# Designing a minibinder against a Paenibacillus phage portal protein

An arginine on a strand of the Paenibacillus phage portal protein offers a binder both a charged tip to pair with and a long stem to pack against. The starting 63-residue minibinder meets it with helix 2, while helix 1 covers a largely nonpolar patch.

Target sequence: MISEDIKSGMLARLEELEPGYGRYNEQMPGDAQKPAFLVSLVDSTQQKEINRRYRRSMTFAIQFFPDPGSLTQRADCLRMGERLYSQLECVVSDNILYRGSGMKYEVVDEELQFNISFSIRLIHEQETVPSLMETIEQEGHIR

Starting binder: DHSGMTYEELLEKALKYFYEDNKRAFEKLGLKALTFEEYSKQNREIIYLDVIDDYEEIVELVQ

All structures and outcomes here are computed predictions about the interface, not measurements. Each mutant is compared with the parent sequence, the best design so far. Residues belong to the binder unless labelled as the target's.

## F18Y+F26Y+D53G

F18 touches target R143, F26 rests on target V92 and N95, and D53 pairs with that arginine, target R53. The mutant ranks worse, and no reliable complex emerges to show whether the added hydroxyls or the missing carboxylate matter.

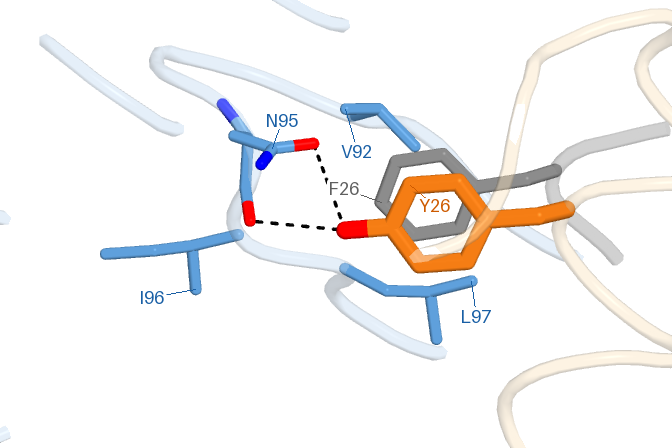
F26Y near target V92, N95 and L97, with the old side chain gray, the new orange and target residues blue. In every panel, a dashed line is a polar contact in that particular model; the discussion ignores those that don't recur across predictions.

## L31K+I46L

Loop residue L31 touches target V92, while I46 in helix 2 meets target R121, I123 and I142. Predicted affinity rises, making this the parent sequence. In a shifted pose, K31 still touches target V92 and adds a salt bridge to target E16; L46 lies against target R53, R121 and I123. These gains may outweigh lost contacts at F18 and K28, though neither replacement is tested alone.

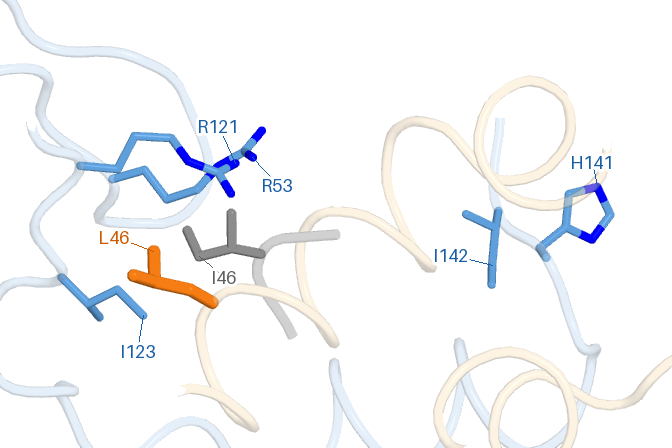
I46L among target R53, R121, I123 and I142.

## D50L+V51Q

In helix 2, D50 forms salt bridges with target R53 and R121, whereas V51 makes no lasting contact. This mutant scores below the parent sequence. The binder shifts and L50 packs against target R121 and I142, probably a poor substitute for charge pairing.

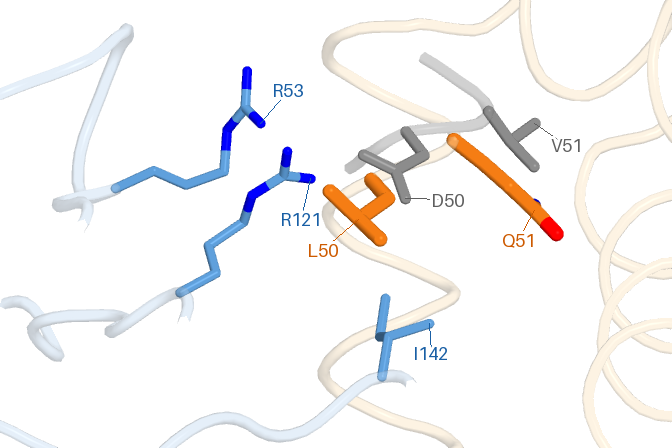
D50L+V51Q with target R53, R121 and I142.

## K31Y+L34R

K31 contacts target E16 and V92, and its loop neighbor L34 touches target N95. Predicted binding is weaker, with no dependable pose. Tyrosine cannot preserve the salt bridge, which may contribute.

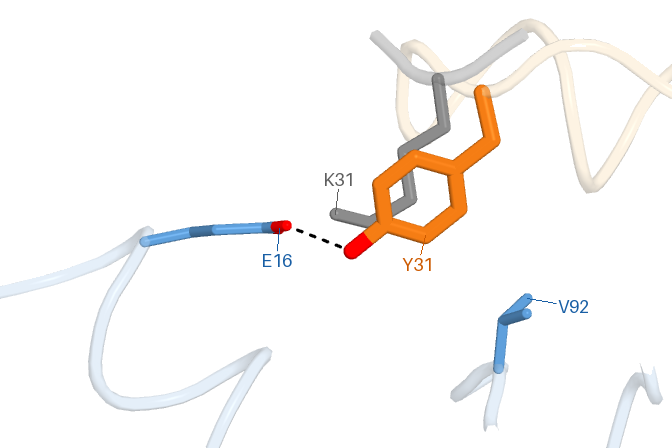
K31Y beside target E16 and V92.

## D1N+Y19H+D54R

Neither D1 nor Y19 engages the target steadily, and loop residue D54 only grazes target R143. The mutant ranks better and is carried forward. The pose shifts, leaving R54 near the like charge of target R121, so the contacts do not explain the gain.

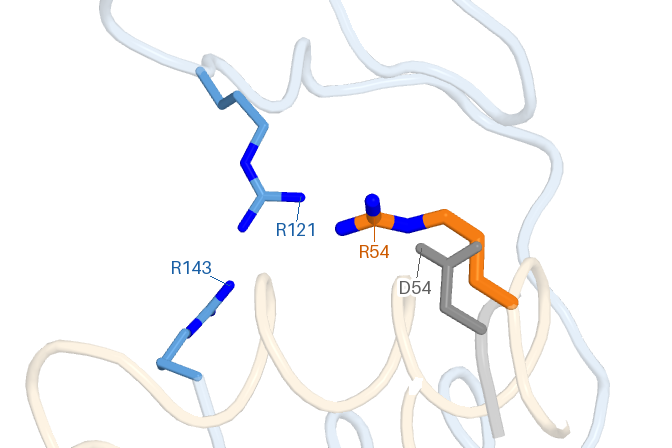
D54R with target R121 and R143.

## E45K+L49K

E45 pairs with target R52 and touches target I123; L49 lies on target R53 and I123. The result is a poorer predicted binder. K45 pairs instead with target E125, while K49 keeps the packing and adds a backbone hydrogen bond to target R53. Extra positive charge may suit this arginine-rich surface badly.

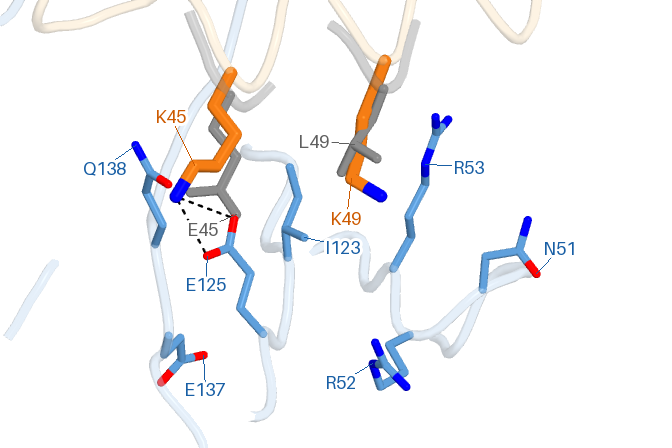
E45K+L49K near target R52, R53, I123 and E125.

## F18H+A25G+A33P+V59A

Of these positions, only A25 in helix 1 now has a steady partner, target L97. The mutant scores above the parent sequence and replaces it. G25 merely brushes the target, but L29 gains packing against target V91 and V92, and D21 adds a backbone hydrogen bond to target R99. Removing a methyl group may let the helix settle closer, although the other replacements could contribute.

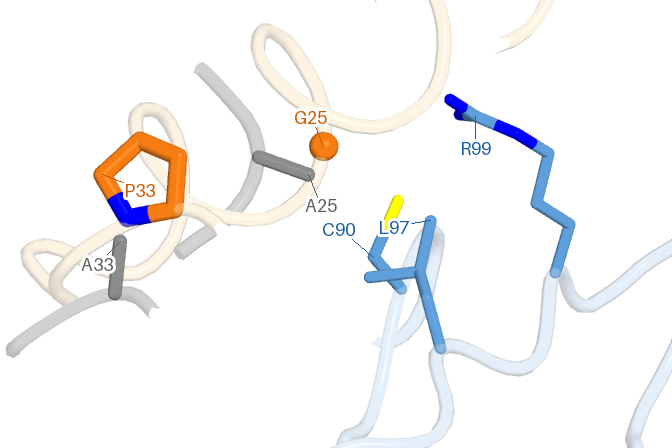
A25G+A33P with target C90, L97 and R99.

## D21E+Q42F+N43R+E45A

D21 and E45 pair with target R99 and R52, respectively. Q42 hydrogen-bonds to the backbone of target N95, and N43 skims target I142. Predicted affinity falls sharply, and the binder cannot be placed reliably. Disturbing several polar interactions together is a plausible cause.

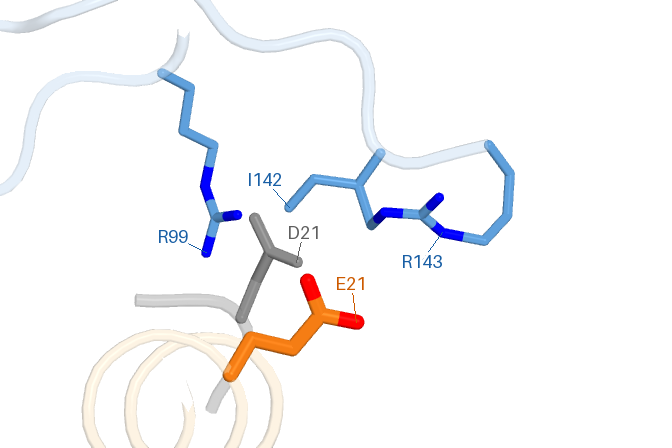
D21E near target R99, I142 and R143.

## G25W+F26W+N43Y+I47V

G25 lightly touches target C90, L97 and R99, and F26 covers target V92 and L97. I47 rests on target I142, which N43 grazes. This combination ranks far worse. Both tryptophans find packing, but the binder shifts, losing the D21 backbone hydrogen bond and the L29 contacts with target V91 and V92. The bulky rings may wedge helix 1 out of position.

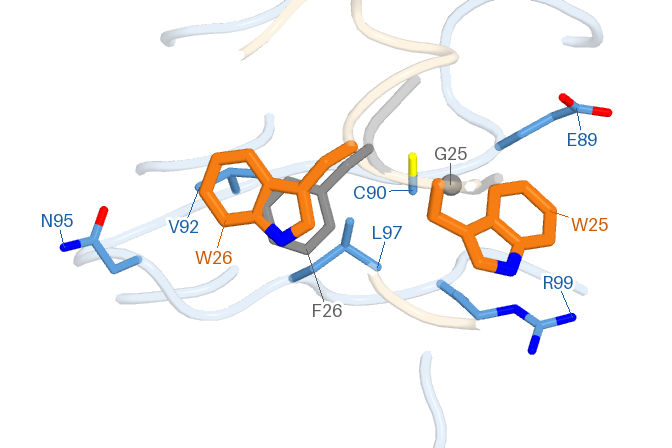
G25W+F26W against target C90, V92, L97 and R99.

## F26I+K31R+E45Q

F26 sits on target V92 and L97, while K31 and E45 pair with target E16 and R52, respectively. Predicted binding is much weaker, and the pose is uncertain. Although each replacement looks conservative, together they remove a ring, reshape a cation and neutralize an acid, any of which could matter.

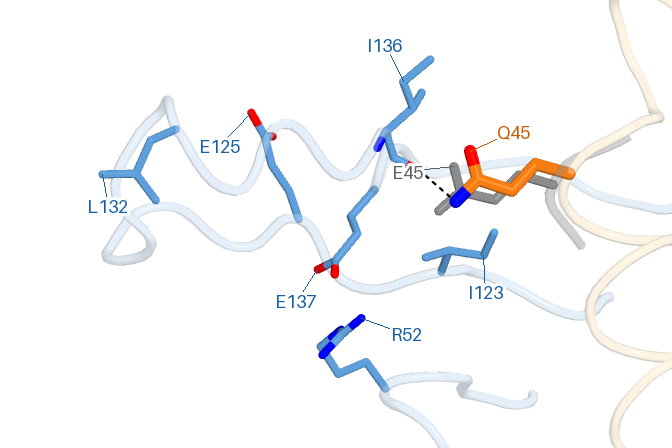
E45Q near target R52, I123 and E125.

## D21E+L29H+L34T+N43R

D21 pairs with target R99, and L29 nestles among target R13, C90, V91 and V92. L34 meets target N95, while N43 brushes target I142. The mutant scores far below the parent sequence, without a trustworthy pose. Polar histidine may fit the leucine's site poorly, but D21E+N43R also appeared in an earlier large decline.

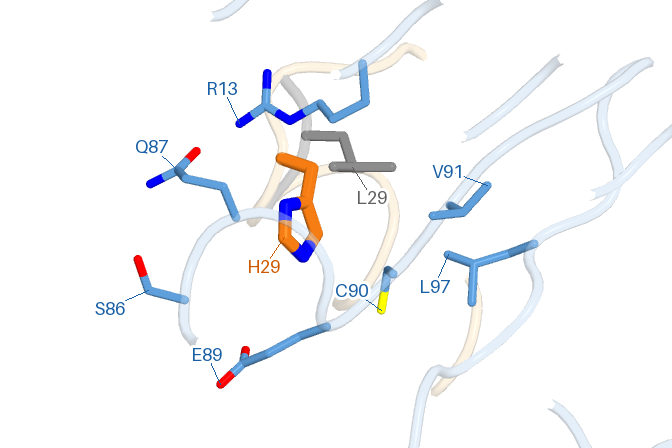
L29H among target R13, C90 and V91.

## Y39Q+D50N

Y39 makes glancing contact with target I142, and D50 bridges target R53 and R121. Predicted affinity drops steeply. N50 only grazes target I120, and in the shifted pose E45 loses target R52 and I123. Asparagine resembles aspartate in size, suggesting that charge matters here, although Y39Q may share responsibility.

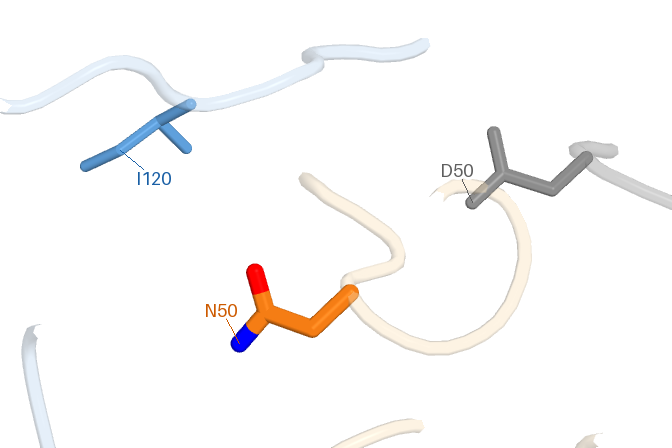
D50N near target I120, with the old binder laid onto the new pose.

## D21V+F26H+Q42T

D21 pairs with target R99, F26 covers target V92 and L97, and Q42 bonds to the backbone of target N95. This is a far poorer predicted binder. V21 keeps the backbone hydrogen bond but loses the salt bridge. H26 takes over the bond to target N95 from position 42, yet leaves target V92. Lost charge pairing and nonpolar packing are both likely costs.

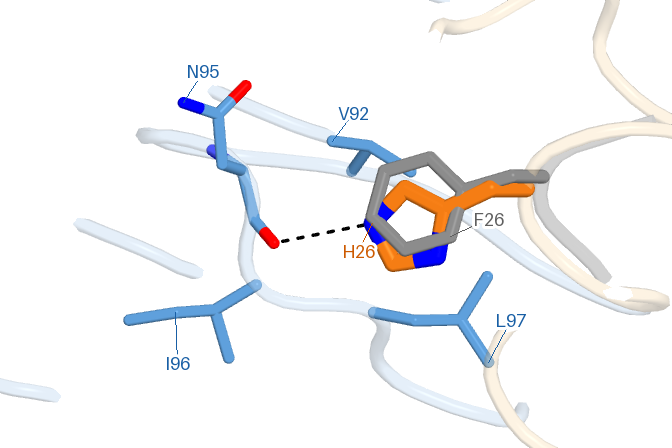
F26H beside target V92, N95 and L97.

## G25D+L29K+E45K+R54Y

G25 and L29 face the patch around target C90, E45 pairs with target R52, and R54 lies near target R121. The mutant ranks much worse and has no well-defined placement. New charges on the nonpolar patch and a reversed charge at position 45 could each be responsible.

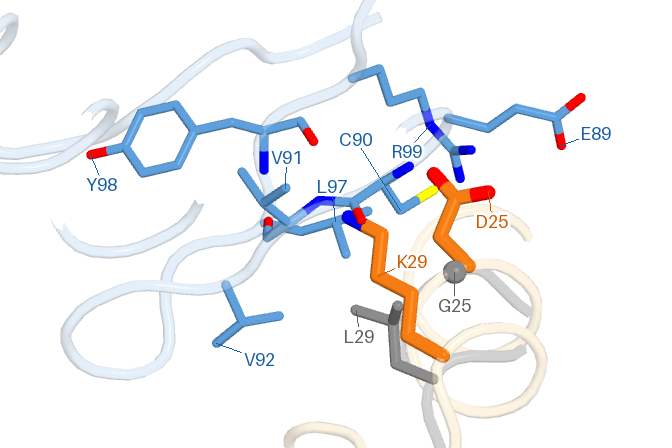
G25D+L29K near target C90, V91, V92 and L97, with the mutant laid onto the earlier design's pose.

## F26Y+L34R

F26 packs against target V92 and L97, and L34 against target N95. Predicted binding weakens. Both new side chains retain that packing, and Y26 hydrogen-bonds to the backbone of target N95 as Q42 lets go. The hydroxyl may simply displace an existing partner, though an effect of R34 cannot be excluded.

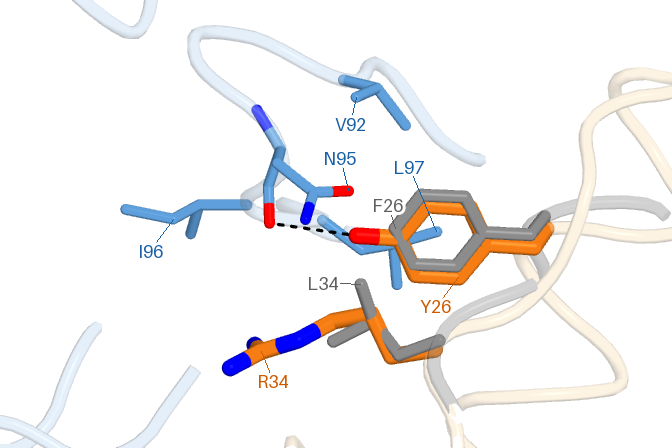
F26Y+L34R with target V92, N95 and L97.

## Y7D+F36L+I47F+I52K

I47 in helix 2 touches target I142, while Y7, F36 and I52 have no consistent target partner. Predicted affinity rises, and the replacements are kept. None of the new side chains contacts the target steadily, so the gain remains unexplained.

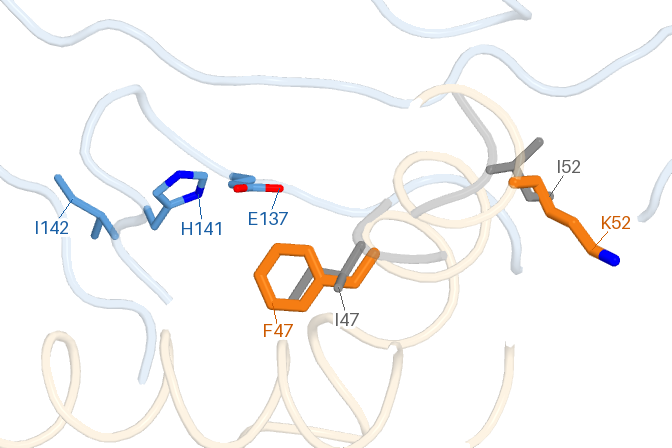
I47F+I52K with target E137, H141 and I142.

## What the target wants from a binder

The best design ranks far better than the start and has a confidently predicted interface. It combines L31K+I46L, D1N+Y19H+D54R, F18H+A25G+A33P+V59A and Y7D+F36L+I47F+I52K.

Final binder: NHSGMTDEELLEKALKYHHEDNKRGFEKLGKKPLTLEEYSKQNRELFYLDVKDRYEEIAELVQ

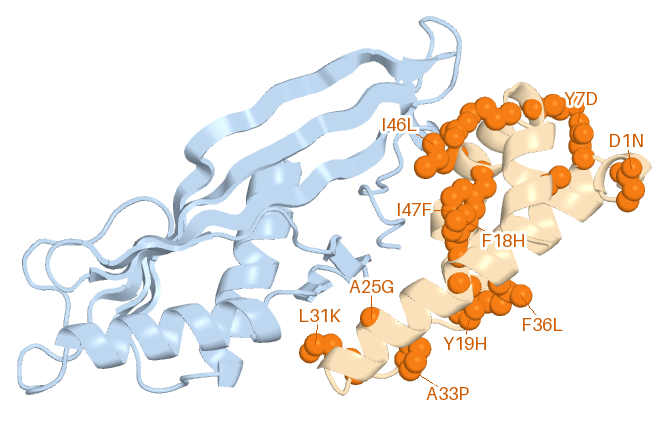
The final complex, with the target pale blue, the binder pale orange and side chains that differ from the start as orange spheres.

Because replacements always come in groups, preferences at single positions are inferences. On helix 1, the predictions favor nonpolar F26 and L29 over the patch formed by target C90, V91, V92 and L97, with a small residue at position 25. Complementary charges surround them: D21 for target R99, K28 for target E89 and loop residue K31 for target E16. L34 and the amide of Q42 engage target N95.

On helix 2, the predictions favor leucines at 46 and 49 against target I123 and R53, with acids alongside. D50 pairs with target R53 and R121, and D53 with target R53. E45 is also favored, although in the final complex it only packs against target I123.

The changes to avoid, by these predictions, are bulk or charge at position 25, polar groups at 29, substitutes for F26 or D21, and loss of the acids at 45, 50 and 53.